The target is a SUKH-4 immunity protein from Streptomyces, or possibly one domain of it. Its site is a face of beta strands edged by loops, mixing hydrophobic, polar and charged side chains.

Target sequence: MILELLPEVGVATLRLGMSADDAVGAARELGFAPSDPDYGDAPGQVLCEHAESQTEFNLGFTKGALTDIHVYRFRVEDADVAVVLDGFDVFRTPSEELLERLEERGHTVEQNDDGVDTLPDLRVILSNESSFDYPMDEEGDPIYFDYALVTSVDFRGPRGD

The starting design, a 69-residue helical minibinder: QEEEIKEMFLEILRLVYRIVTERMEEIFEEEEEEEDEDEDDDEKKDDKNFFFWLLIFLTMQLYFYRRQQ

Here is the predicted structure of the unmutated complex.
Amino acid sequence: MILELLPEVGVATLRLGMSADDAVGAARELGFAPSDPDYGDAPGQVLCEHAESQTEFNLGFTKGALTDIHVYRFRVEDADVAVVLDGFDVFRTPSEELLERLEERGHTVEQNDDGVDTLPDLRVILSNESSFDYPMDEEGDPIYFDYALVTSVDFRGPRGD
Amino acid sequence: QEEEIKEMFLEILRLVYRIVTERMEEIFEEEEEEEDEDEDDDEKKDDKNFFFWLLIFLTMQLYFYRRQQ
Repeated sequence: MILELLPEVGVATLRLGMSADDAVGAARELGFAPSDPDYGDAPGQVLCEHAESQTEFNLGFTKGALTDIHVYRFRVEDADVAVVLDGFDVFRTPSEELLERLEERGHTVEQNDDGVDTLPDLRVILSNESSFDYPMDEEGDPIYFDYALVTSVDFRGPRGD
Repeated sequence: QEEEIKEMFLEILRLVYRIVTERMEEIFEEEEEEEDEDEDDDEKKDDKNFFFWLLIFLTMQLYFYRRQQ
């Protein structure tokens, strides 16, 4: 299964702007089930899990519309799941290498004040804050990103014109 | 005892998340009403960015604590 991160559009068949029912419906078609199937009429978030791989979506809503698609790395290392951004396998490319390759393609890479990697031109956020069951190097640092966000929110700071 | 504290902590995080989400919605509504001649709205954009990053941070903490057991 290939889950393509589509900046400003969505992830796979999920589309920014969807209602909760439409978004959860699309997630179910991908094999992701909501952890709470009674999420109500106006949820702030709906967590959905792909049971075989333990890949997860956290679907974030503002004013009833999907504005944030959080993707959590599979916990089964040989899972038949690839999360792809601009042709790169996000969760199987070493994080520093992935950022270098994205920069080489002309994407802007910035870090926020807490050291979280961001792609502000794409409204994408990447993190490797895993403390559990993910591959680590000899120094105990995570090798791969374990979190990706596609958001409709412009998270760049104010711009002086 | 630790399990009870962890459950209380998770409930606090969920409550704060809900409050932050509601504040984000209020900010978006205010922007729609005040879009006219207010050329300088840096304070409002700073608030939006602050609550957005707070929302991201809370989402990561909820995921982290949920994954620990």

All structures here were computed, and the binding outcomes are predictions from those models, not measurements. The binder's second helix lay across the strands, while its first touched the area around target Q45 and K63. Each trial mutated the best binder so far, the incumbent.

Trial 1 made Y17->W/E29->Y in the first helix, where Y17 hydrogen-bonded to target Q45 and E29 rested against target K63. The variant was predicted to bind less avidly than the incumbent. It found no reliable pose, perhaps because of the extra bulk or the loss of an acid beside the lysine.

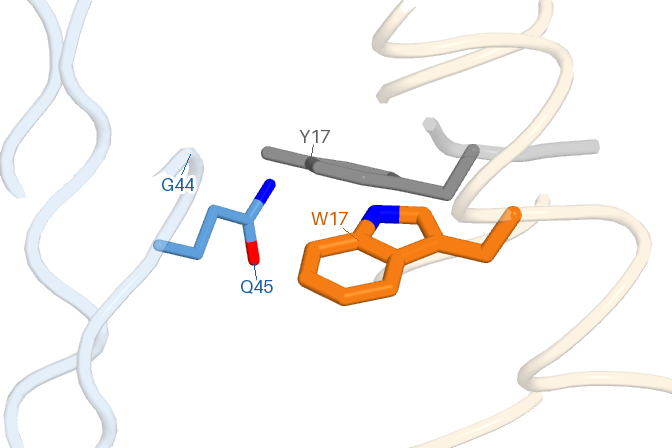
Y17->W near target G44 and Q45, with the old side chain gray, the new one orange and target residues blue. Throughout, dashed lines are the polar contacts of just the one model drawn; some don't hold up in repeat predictions, and the text doesn't count them.

Trial 2 was R18->D/Y63->H. R18 had no lasting contact, while Y63, in the second helix, lay against target E56 and Y72. With these in place, modelled binding was about the same. H63 kept Y72 and hydrogen-bonded to E56, suggesting that a smaller ring could serve, though binder T59 lost its bond to target Q45.

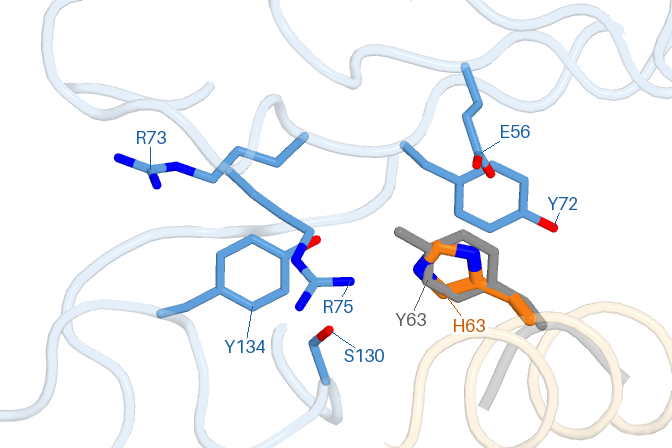
Y63->H beside target E56, Y72 and R75.

Trial 3 brought F52->L/L55->K to the second helix. F52 covered target I125, T151, V153 and F155, and L55 grazed target D68. Following the mutations, the complex showed essentially unchanged predicted binding. The pose shifted, with L52 touching target T62 and V153, and K55 forming a salt bridge to D68 and hydrogen bonds to T62 and the F61 backbone. Polar gains may have offset lost packing.

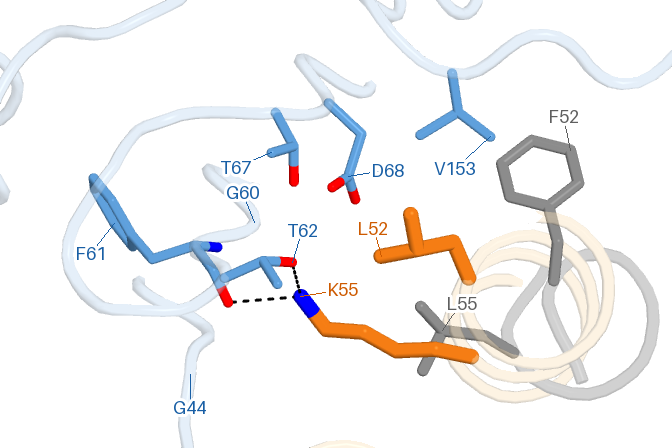
F52->L/L55->K among target F61, T62, D68 and V153.

Trial 4, Y17->F/W53->G, removed the hydroxyl from the ring facing target Q45 and the tryptophan lying on target N112, T118, I125 and F155. The computed outcome was no real change in binding. F17 still touched Q45, and G53 made no lasting contact. The binder shifted and gained contacts with target Y39, P43 and S130, which may have compensated.

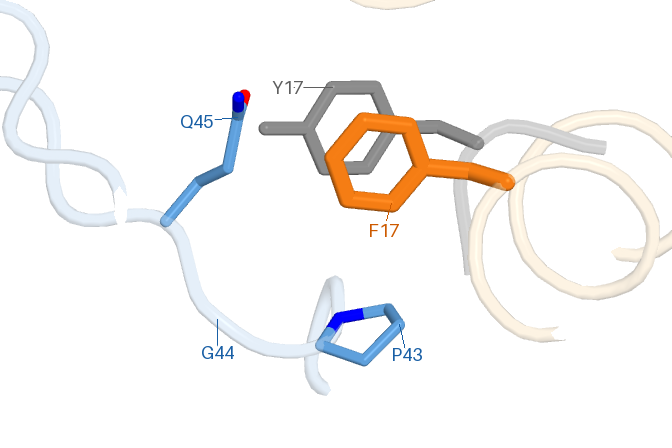
Y17->F near target P43, G44 and Q45.

Trial 5 tried E25->Y/F52->L. E25 lay against target K63 and hydrogen-bonded to its backbone, while F52 sat on the hydrophobic patch around target V153. The models said this binder should hold less avidly, and they gave it no dependable pose. Disturbing two separate footholds together may have been too much.

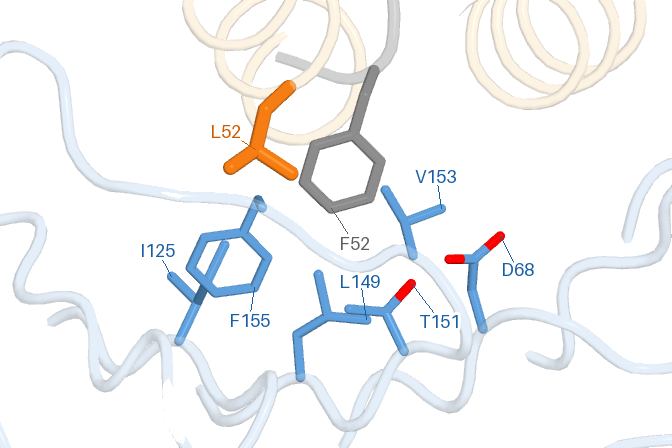
F52->L by target I125, V153 and F155.

Trial 6 combined Y17->W/E25->Y/F52->S, at the residues facing target Q45, K63 and the hydrophobic patch, respectively. With all three in place, predicted binding was worse. No clear pose emerged. Serine offers little to a greasy surface, but both other mutations had already appeared in weaker variants, so the cause was uncertain.

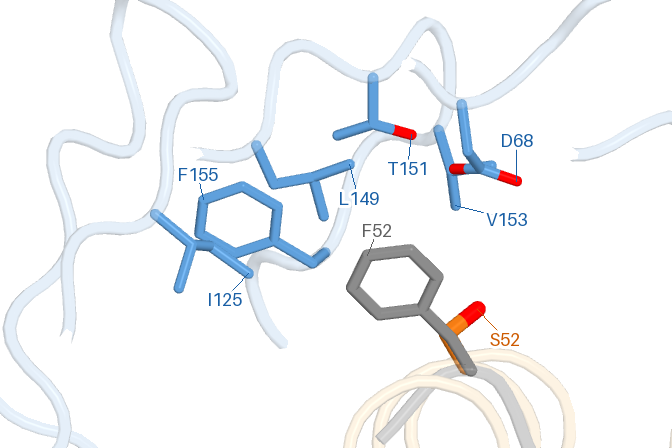
F52->S, laid onto the incumbent's pose, near target I125, V153 and F155.

Trial 7 made I56->Q/Y63->T. Binder I56 touched target L149, and Y63 touched target E56 and Y72. The modelled complex showed impaired binding, and its pose was unreliable. Glutamine probably suited the leucine poorly, and threonine may have been too short to replace a ring.

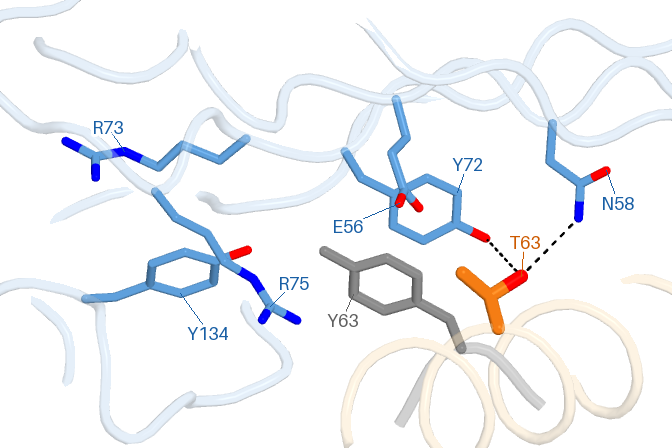
Y63->T beside target E56, N58 and Y72.

Trial 8 changed the second helix with T59->S/M60->R/R67->N. T59 touched target Q45 and H70, and M60 lay on target Y147. R67 hydrogen-bonded to target Y134 but pressed against the like charge of target R75. The outcome was a predicted gain in binding, and this became the incumbent.

S59 hydrogen-bonded to target N58, H70 and Y72. R60 kept Y147 and added salt bridges to target E129 and D146, while N67 hydrogen-bonded to target E56 and R75. Better charge matching was a likely reason, though no single mutation could be credited.

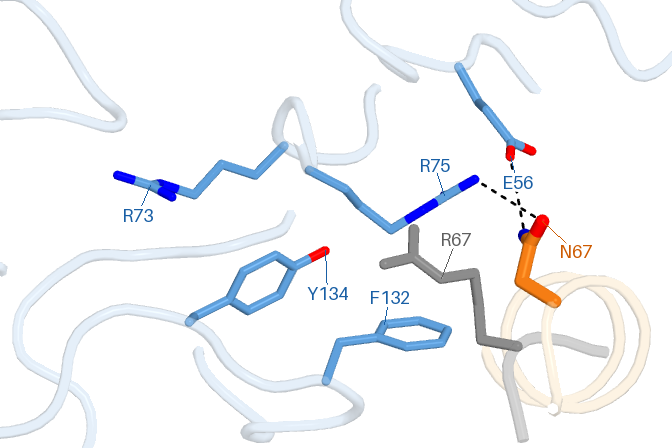
R67->N among target E56, R75, F132 and Y134.

Trial 9 was R18->P/E29->R. R18 only brushed target A42, P43 and G44, whereas E29 now formed a salt bridge with target K63. The variant was expected to bind less avidly, and it settled into no firm pose. Proline can disrupt a helix, and arginine would repel the lysine, so either could have been responsible.

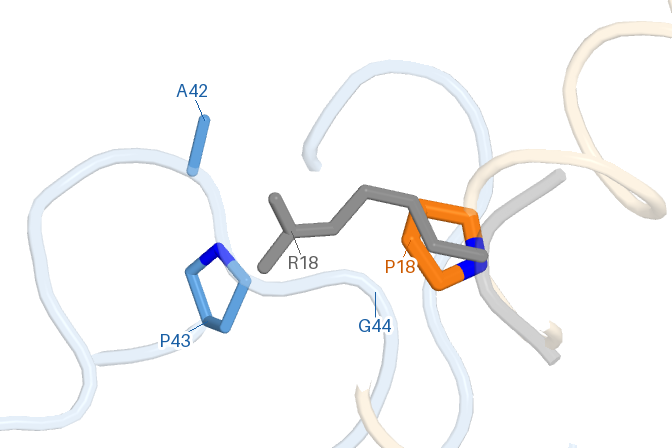
R18->P near target A42, P43 and G44.

Trial 10 paired D42->E/F52->L. D42 formed a salt bridge with target R159, and F52 now touched target L149 along with the rest of its patch. With this pair in place, computed binding was worse. The pose was uncertain, possibly because a longer acid disturbed the bridge while leucine covered less surface.

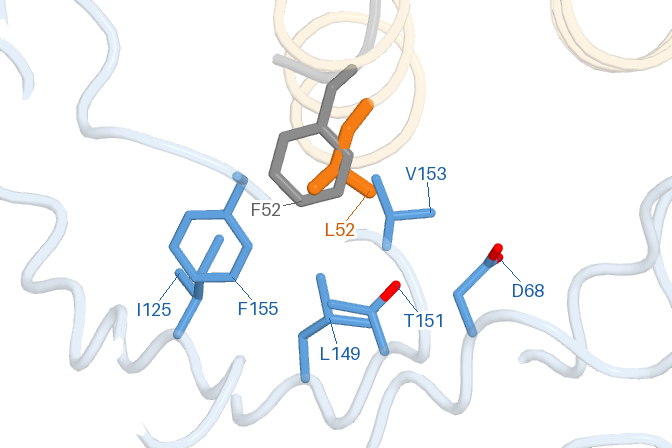
F52->L facing target L149, V153 and F155.

Trial 11, F52->A/R66->G, removed that same ring and an arginine that touched target L47 and formed salt bridges with target E49 and E56. The complex showed severely impaired predicted binding, with no credible pose. The helix had probably lost anchors toward both ends, and glycine may also have loosened it.

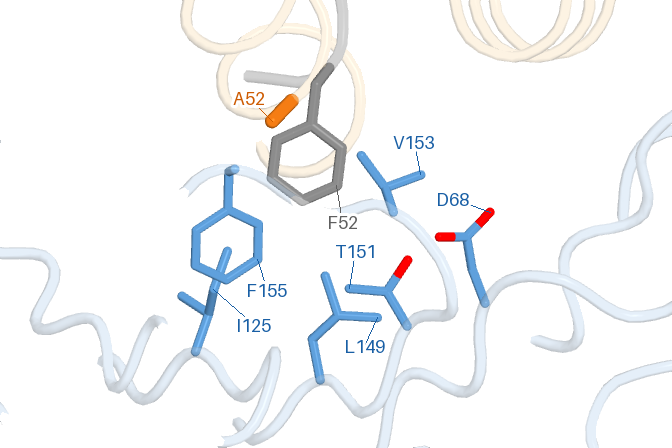
F52->A by target I125, L149 and F155.

Trial 12 made E25->D/Y63->H. E25 rested on target T62 and K63. Y63 lay against target E56, Y72 and F132 and hydrogen-bonded to R75 and Y134. The modelled outcome was a gain in binding, and both mutations were kept. D25 added a hydrogen bond to the K63 backbone, while H63 retained Y72 and F132. Since histidine had been part of a neutral pair in trial 2, the gain may have depended on D25 or on the new neighbors from trial 8.

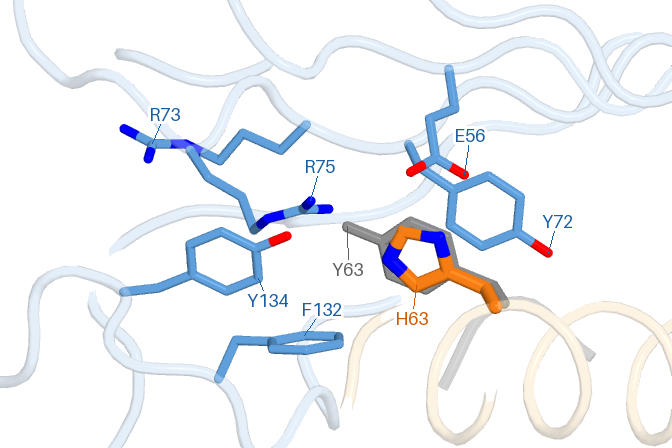
Y63->H among target E56, Y72 and F132.

Trial 13 tried L55->K/L62->I. Binder L55 had no lasting contact, and L62 grazed target Q45. This binder was predicted to hold more avidly, making it the incumbent. K55 formed a salt bridge with target D68, while I62 remained marginal. The bridge was the likelier explanation, though the mutations were not tested apart.

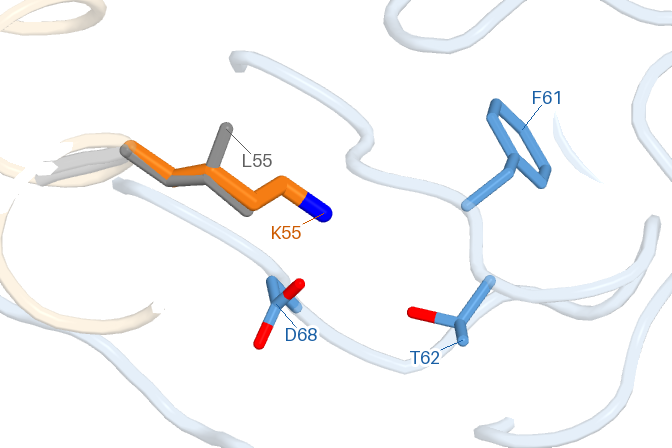
L55->K near target F61, T62 and D68.

Trial 14 was R18->I/F28->Y. R18 brushed target A42, and F28 lay on target T62 and V153. With these in place, predicted binding was worse. I18 made no lasting contact, and Y28 traded V153 for target K63. The added hydroxyl may have drawn the ring away from a hydrophobic partner.

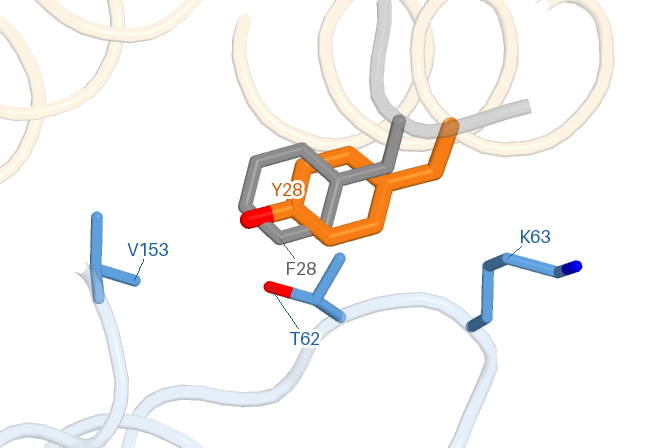
F28->Y beside target T62, K63 and V153.

Trial 15 repeated D42->E/F52->L on the current incumbent. D42 no longer had a stable partner, while F52 still spanned the patch from target I125 to F155. The modelled complex showed improved binding, and the pair was carried forward. E42 grazed target P158, L52 touched only target V153 and F155, and binder K55 gained a hydrogen bond to the target F61 backbone.

The contacts did not fully explain the reversal from trial 10. There was now no D42 salt bridge to disturb, and leucine may have needed K55 nearby, as it also held a pose alongside that lysine in trial 3.

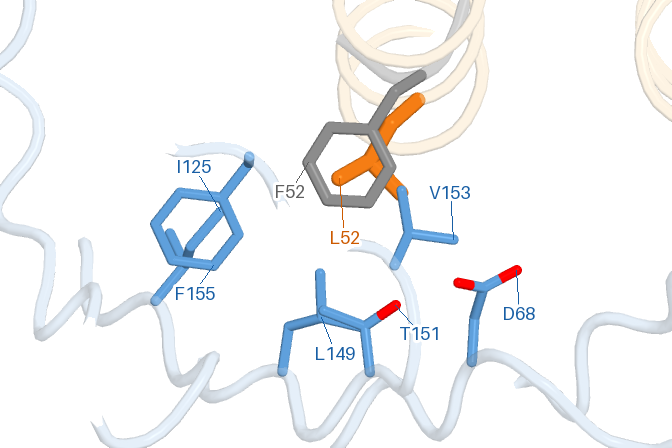
F52->L near target D68, V153 and F155.

Trial 16 made Y17->F/Q61->K. Y17 lay against target G44 and Q45, and binder Q61 had no lasting contact. The predicted outcome was no real change in binding, so the incumbent stayed. F17 kept both contacts and K61 found none, suggesting that the ring mattered more than its hydroxyl.

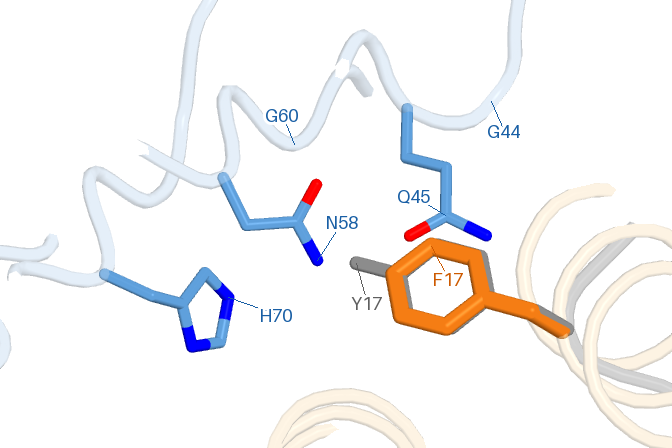
Y17->F against target G44 and Q45.

Trial 17 tried N49->A/N67->K. N49 touched target F155, while N67 hydrogen-bonded to target E56 and R75 and lay against F132. The variant was expected to bind about as avidly as the incumbent and did not replace it. A49 still reached F155. K67 formed salt bridges with target E49 and E56 but sat close to R75, so attraction and repulsion may have cancelled.

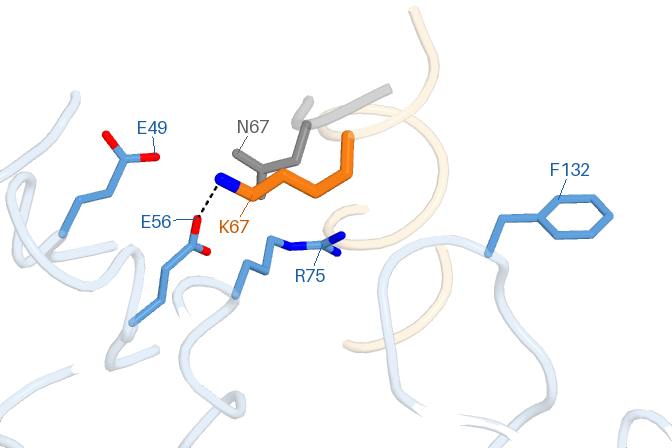
N67->K among target E49, E56 and R75.

The best design overall came from trial 15. It carried E25->D/D42->E/F52->L/L55->K/T59->S/M60->R/L62->I/Y63->H/R67->N, and its predicted binding was far better than the start's, with a confidently modelled interface.

Final sequence: QEEEIKEMFLEILRLVYRIVTERMDEIFEEEEEEEDEDEDDEEKKDDKNFFLWLKIFLSRQIHFYRNQQ

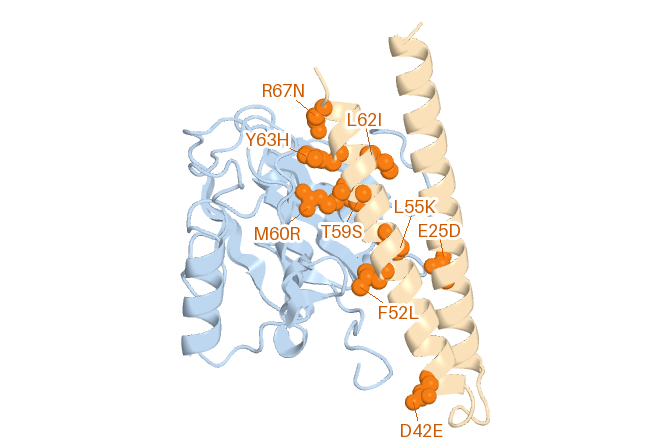
The final complex, with the target pale blue, the binder pale orange and side chains that differ from the start as orange spheres.

For this target, the predictions favor a second helix that combines hydrophobic packing with matched charges. Binder position 52 suits phenylalanine or, in the right setting, leucine against target V153 and F155, while binder I56 covers target Y147 and L149. Binder W53 lies on target V116, T118 and I125, although one shifted pose managed without it. Positive side chains at binder 55, 60 and 66 meet target D68, the E129/D146 pair and E56, respectively. Around target E56, Y72 and R75, the models favor serine at binder 59, histidine at 63 and neutral asparagine at 67.

On the first helix, they favor tyrosine or phenylalanine at 17, phenylalanine at 28, and acids at 25, 29 and 32 facing target K63. Changes to avoid, each seen only in combinations predicted to bind worse, include tryptophan at 17, proline at 18, tyrosine at 25 or 28, replacing the acid at 29, tiny side chains at 52 or 66, glutamine at 56 and threonine at 63. These preferences depend on context, since the same pair of mutations lowered predicted binding in one incumbent and raised it in another.